The target was a single-stranded DNA binding protein from an unclassified Caudoviricetes virus.

Target sequence: MSTEITTSTAANPLAGMSATNGIFTTVKGDDFETKAKIFNAVNDAKPVSDLGGKPFEIADLVIESTEFVNEKTGEIEPAVRTIFITPSGDAYQAFSGPIFNAAKRILTLLGEPSQWPAPLKVRVTEEGSGKNRFYKLTLV

Starting nanobody binder, numbered sequentially along the chain: EVQLVESGGGQVETGGSLRLSCQASGSIEDLMLMAWFRQRPGKEREFVATIIPLVNLPTYGSSVKGRFTISRDNAKSTVYLQMNSLKPEDTAVYYCYAKEDDTPSWGQGTQVTVSS

The predicted pose of the binder on its target:
């Protein structure tokens, strides 16, 4: 799987983010250091569930187009991976539609991270029961 | 559930081009992703290309990278697959696919036949 990394430019919230080869990011810059930061976030991101509902801060986002094997069918399916980068550079990720939609609402309502007064404090909780479990992202 | 209608299939000679269209019943900006799959004769259905409409982020299967281009037109609620440099191996039924959340939707398929 091959992925290229791009930087964002500004005109409107979504136009300030750029995409190539399956990775879109709000991280600003085009230098090697910036590309290394994004590379590490994509490679090292831990499941957001590892936080167990503990609050964390979002400084930047990465949205990755990727694939996974559907365990029930054995088929390779396309997927969207949402990656949150903290101010310290740690990264947390989810494949969940609800988490992606929360990221979408954050970007459309609050704009890109450079426009936020401070890193965004959030938490991710598991909601529902049995087969109807889902992840929910809320602002704290 | 989103409804998907493909069009643009047909017969073309090796080296030719075709453009497939997939019209969605609602706004594609609300979709998590859209994609094209294909099923070649005697083969299992396989991924061809994906686009994340929110950020206009395309990706491609290795066999079509550099030859196929996926794009969107939000005003028409349509995703396109521009297929260039077609080969007989590209002969397949092409399916449009979308995820609204974690729920997939499939189109009916459109036949593409690439003759020698």
């Amino acid at each position: 799987m091959s992925t290229e990394i791009t930087t964002s430019t500004a005109a409107n919230p979504l136009a300030g983010m750029s995409a190539t080869n399956g990775i879109f990011t709000t991280v600003k810059g085009d230098d090697f250091e910036t590309k290394a930061k994004i590379f590490n976030a994509v490679n090292d991101a831990k499941p957001v569930s590892d936080l167990g509902g503990k609050p964390f801060e979002i400084a930047d986002l990465v949205i990755e187009s990727t694939e996974f094997v559907n365990e029930k069918t054995g088929e390779i399916e396309p997927a969207v991976r949402t990656i949150f980068i903290t101010p310290s550079g740690d990264a947390y990720q989810a494949f969940s539609g609800p988490i992606f939609n929360a990221a979408k609402r954050i970007l459309t309502l609050l704009g890109e991270p450079s426009q936020w007064p401070a890193p965004l404090k959030v938490r991710v909780t598991e909601e529902g029961s049995g087969k109807n479990r889902f992840y929910k992202l809320t602002l704290v | 559930e989103v409804q998907l209608v493909e069009s643009g299939g047909g017969q073309v000679e090796t080296g030719g081009s075709l453009r497939l269209s997939c019209q969605a019943s609602g706004s594609i900006e609300d979709l998590m992703l859209m994609a094209w799959f294909r099923q070649r004769p005697g083969k299992e259905r396989e991924f061809v290309a994906t686009i994340i409409p929110l950020v206009n982020l395309p990706t491609y299967g290795s066999s079509v990278k550099g030859r196929f281009t996926i794009s969107r037109d939000n005003a028409k609620s349509t995703v396109y697959l521009q297929m260039n440099s077609l080969k007989p191996e590209d002969t397949a039924v092409y399916y449009c696919y979308a995820k609204e959340d974690d729920t997939p939707s499939w189109g009916q398929g459109t036949q593409v036949t690439v003759s020698s």

All structures and binding outcomes reported here were computed, and none was measured.

Round 1 tested L57R, and the predicted binding was, in short, far worse. Binder L57, in CDR2, had rested against target A19, G22, I23 and F24. Arginine hydrogen-bonded to the I23 backbone but lost A19 and F24, suggesting that the new bond could not compensate for a long, charged side chain on this largely nonpolar patch.

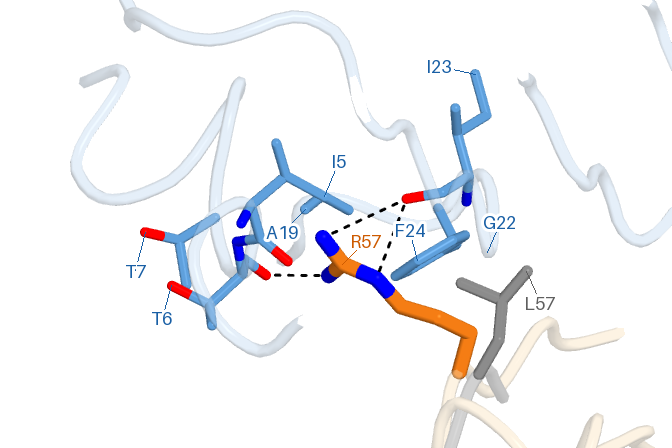
L57R near target A19, G22, I23 and F24, with the old side chain gray, the new one orange and target residues blue. Here and below, any dashes link polar atoms that lie close in one sampled model; the text follows the consensus of the predictions, so the two can differ.

In round 2, the model rated E100T+D101L about level with the incumbent, still the starting design, which was retained. In CDR3, binder E100 had only grazed the target, and threonine made no stable contact. Leucine at 101 exchanged a hydrogen bond to target N101 for packing against target G97, possibly an even trade.

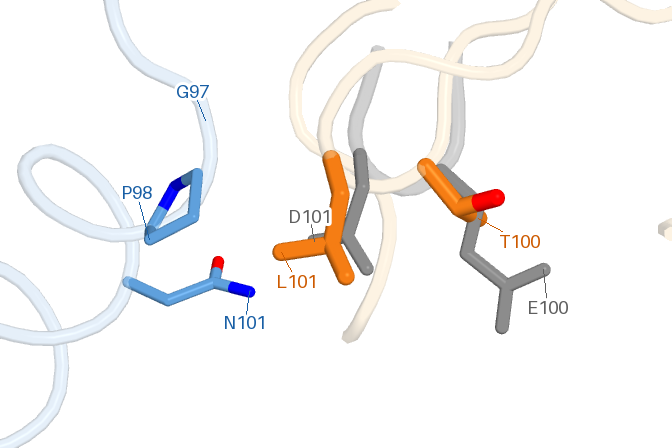
E100T+D101L with target G97, P98 and N101.

V55H, in round 3, was expected to compromise binding severely. Binder V55, in CDR2, had contacted the ring of target F24. The variant could not be placed reliably, so its contacts were unknown, but a larger, polar imidazole may have fitted this hydrophobic site poorly.

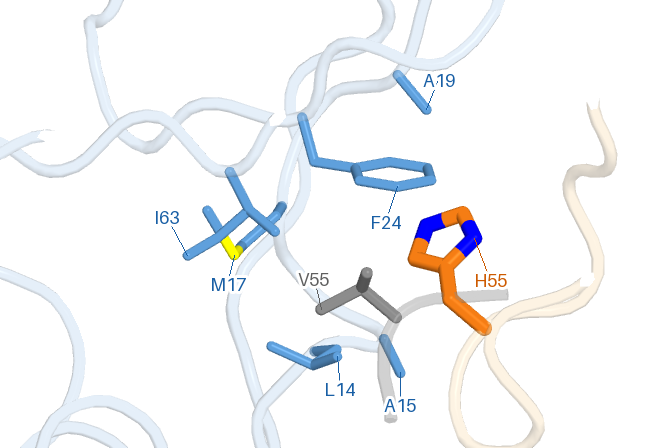
V55H with target L14, F24 and I63.

Round 4 brought I52T+T59V: no predicted gain or loss, and no change of incumbent. Both substitutions lay in CDR2. T52 kept the isoleucine's contacts with target V80 and F100 and hydrogen-bonded to target S65, while V59 touched S65 without the threonine's hydrogen bond. Binder F47 and L57 also gained contacts. The bond to S65 had effectively changed hands, which may explain the tie.

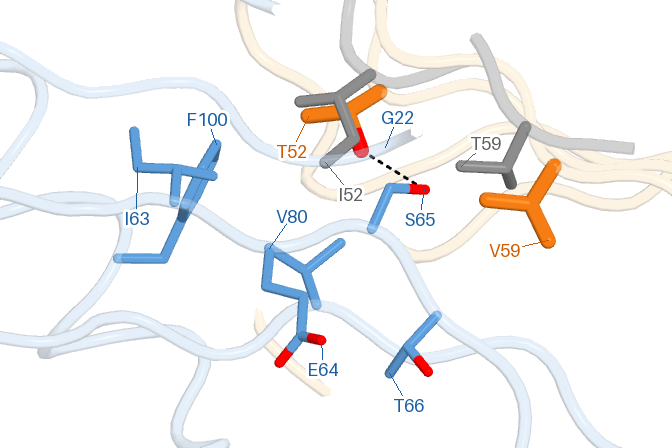
I52T+T59V with target S65, V80 and F100.

For T50L+L57F, in round 5, the computed verdict was much worse. Binder T50, in CDR2, had lain against target P78, and L57 against the patch around I23. No dependable bound structure emerged. Both replacements were bulkier and may have crowded the interface, but their effects could not be separated.

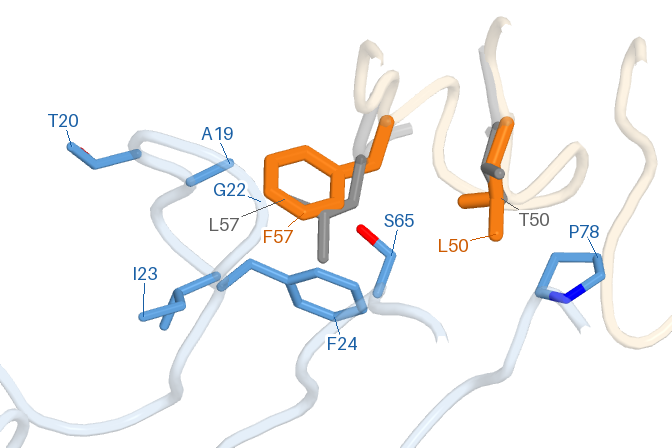
T50L+L57F with target G22, I23, F24 and P78.

By the model's reckoning, the P58T variant of round 6 was a stronger binder, and it became the incumbent. Binder P58, in CDR2, had only brushed target G22, and threonine formed no lasting contact. The contacts did not explain the gain.

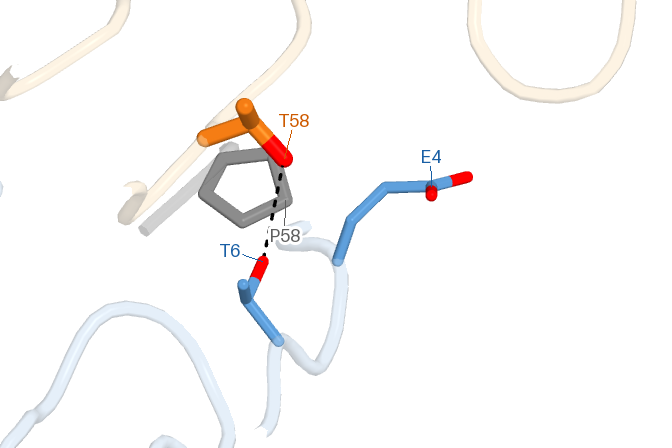
P58T with target E4 and T6.

In round 7, L33H was predicted to impair binding. Binder L33, in CDR1, had covered target P78, A79 and V80. Histidine lost A79, and the backbone hydrogen bond from binder E29 to target K104 also disappeared. This nonpolar strand apparently suited an aliphatic side chain better than a polar ring.

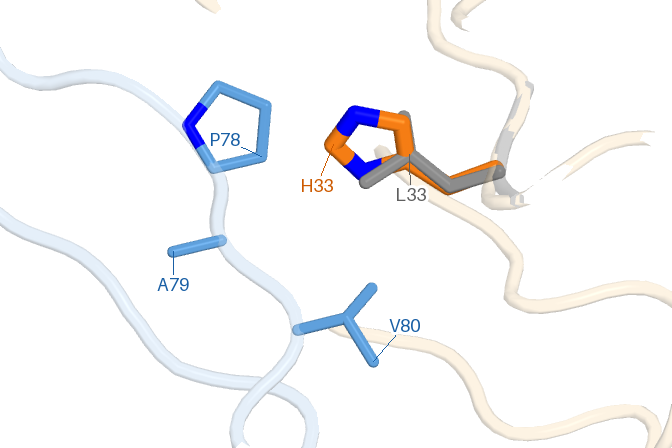
L33H with target P78, A79 and V80.

Round 8 gave T58I+E100Q: predicted binding essentially unchanged, incumbent retained. Neither original binder residue had held a stable contact. Isoleucine just reached target A19 and glutamine remained unengaged, consistent with both positions being peripheral.

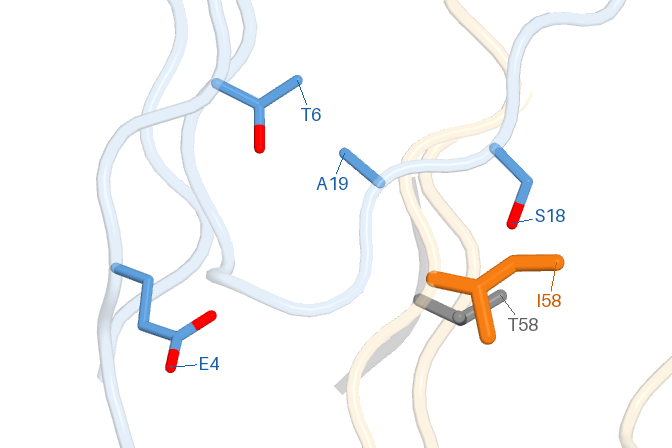
T58I with target E4, T6, S18 and A19.

The prediction for V55I, in round 9, was in a word worse. Isoleucine kept the valine's contact with target F24 and added I63, and the backbone of binder L31 gained a hydrogen bond to target K104. However, binder I52 lost target S65, and binder L54 lost target F100. Even one extra methylene may have displaced the neighboring CDR2 residues.

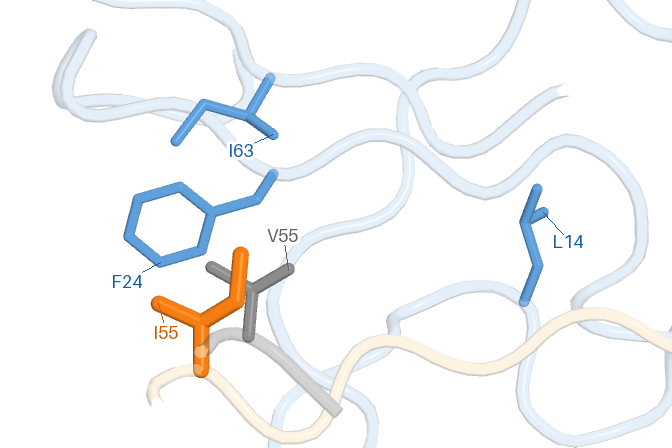
V55I with target L14, F24 and I63.

In round 10, the model judged L54F+D101N a stronger binder than the incumbent, and both substitutions were carried forward. Binder L54, in CDR2, had contacted target F100 and K104, whereas phenylalanine lay against K104 and L107 on the same helix. Binder N101 preserved the aspartate's hydrogen bond to target N101 without its charge. The ring may have covered the helix better, although neither substitution was tested alone.

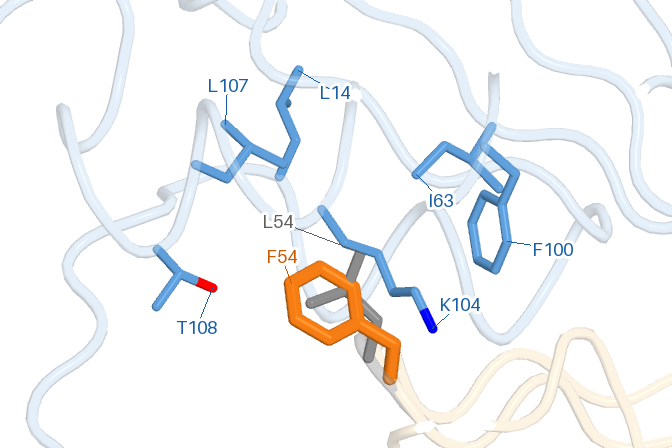
L54F with target F100, K104, L107 and T108.

According to the model, T59L+N101Q in round 11 would probably weaken binding. Leucine touched target S65 and T66 but could not replace the threonine's hydrogen bond to S65. The longer glutamine lost the bond to target N101 and only skimmed that region, and binder F47 lost target I76. Giving up both polar links plausibly accounted for the decline.

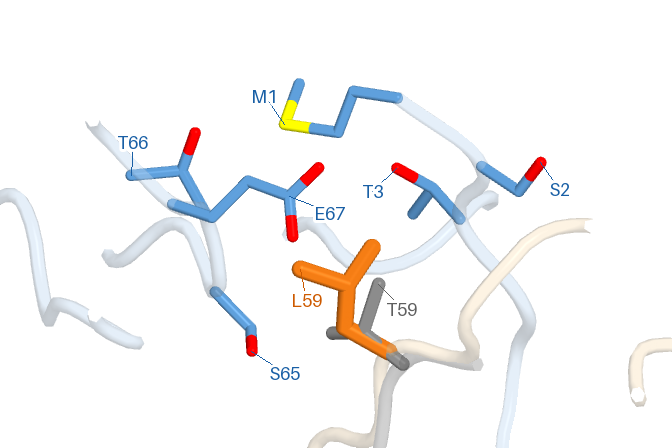
T59L with target S65, T66 and E67.

Round 12 produced L31A+L57F+T59F: far weaker predicted binding, and the variant was dropped. Binder position 31, in CDR1, stayed marginal to the interface. F57 gained target F24 but lost E64 and S65, while F59 met target E67 instead of hydrogen-bonding to S65. Binder F54 gained target I63, but binder K99 lost its bond to the target P78 backbone. The added rings may have pushed CDR2 off the S65 strand, though no substitution could be singled out.

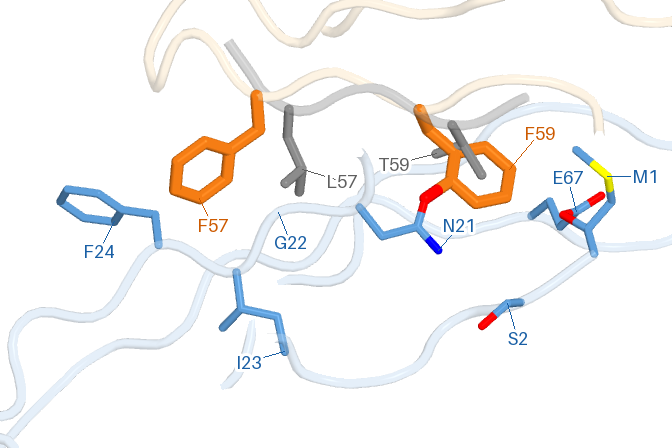
L57F+T59F with target G22, I23, F24 and E67.

F54H, in round 13, came out worse in the prediction. Histidine kept target K104 but lost L107, and binder V55 lost target I63. Because this was a single substitution, it supported the inference that position 54 benefited from a hydrophobic side chain able to reach L107.

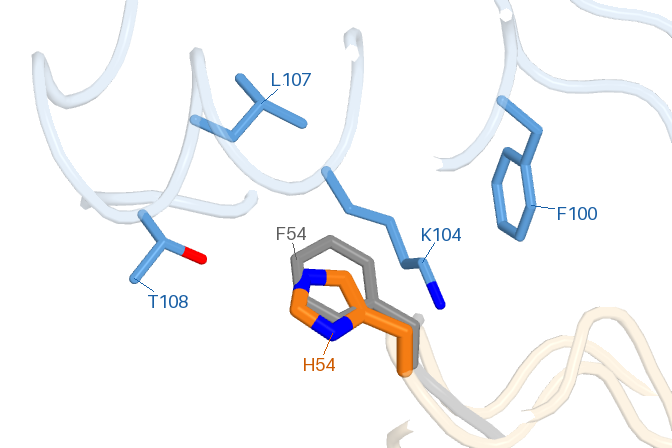
F54H with target F100, K104, L107 and T108.

In round 14, E29L+M32D+T58P was modelled as binding more strongly and became the incumbent. In CDR1, L29 kept the glutamate's backbone hydrogen bond to target K104, and binder L31 added another. D32 gave up the methionine's packing against target V80, G97 and F100, making only light contact there and with N101 and K104. The restored P58 remained peripheral, while binder T50 lost target P78 and binder L57 lost target S65. Closer backbone engagement of K104, perhaps aided by the nearby aspartate's charge, may have outweighed these losses, but no substitution was isolated.

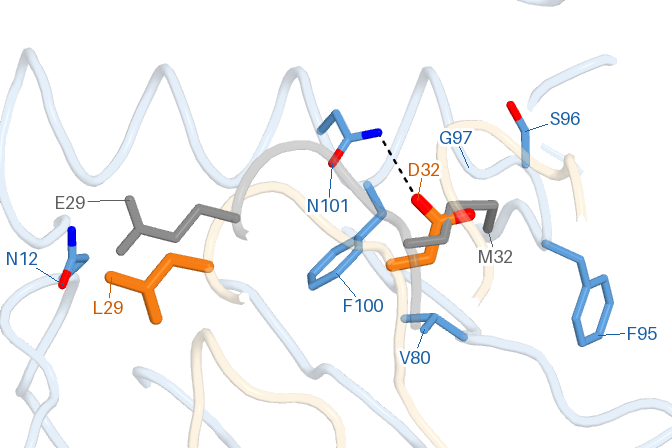
E29L+M32D with target V80, G97, F100 and N101.

Round 15 applied D32N+A35T+V55R, which was expected to harm binding greatly and was not kept. N32 contacted target F100 and hydrogen-bonded to target N101, and T35, in CDR1, met target P78 more fully than alanine had. R55 kept target F24 and formed a salt bridge with E112. Binder F54 and L57 also gained contacts, but binder D30 lost its backbone bond to target K104. That loss, or another oversized residue at 55, may have outweighed the additions.

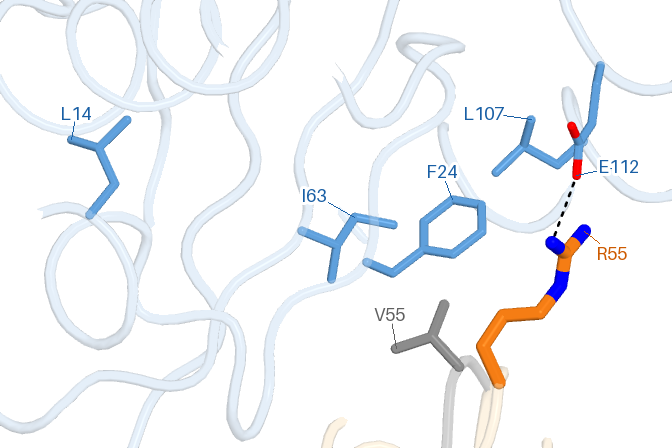
V55R with target F24, I63, L107 and E112.

The best design was that of round 14, E29L+M32D+L54F+D101N relative to the start, and its predicted binding was far better, with a confidently modelled interface.

Final sequence: EVQLVESGGGQVETGGSLRLSCQASGSILDLDLMAWFRQRPGKEREFVATIIPFVNLPTYGSSVKGRFTISRDNAKSTVYLQMNSLKPEDTAVYYCYAKENDTPSWGQGTQVTVSS

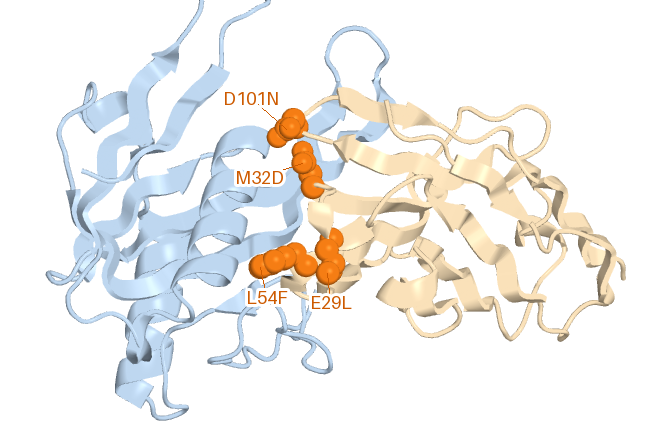
The final complex, with the target pale blue, the binder pale orange and side chains that differ from the start as orange spheres.

The predictions favored a hydrophobic CDR2 of closely matched size: valine at binder position 55 against target F24, leucine at 57 against A19, G22 and I23, and phenylalanine at 54 against K104 and L107. Binder I52 covered target V80 and F100, while aliphatic L33, with F37, F47 and Y97, covered the strand from target I76 to V80.

Around this core, the favored design hydrogen-bonded to target K104 through the backbone of binder residues 29 to 31, to target S65 through T59, and to target N101 and the G97 backbone through binder N101 and D102, respectively. Binder R45 and K99 supplied positive charges for target E75 and E77. Binder positions 58 and 100 made little direct contact.

The predictions disfavored histidine at 33 or 54, every larger residue tried at 55, and arginine at 57. Combinations that placed phenylalanine at 57, or removed the hydrogen bond to S65 without replacing it, also fared poorly. New contacts were no assurance of better predicted binding when existing ones were lost.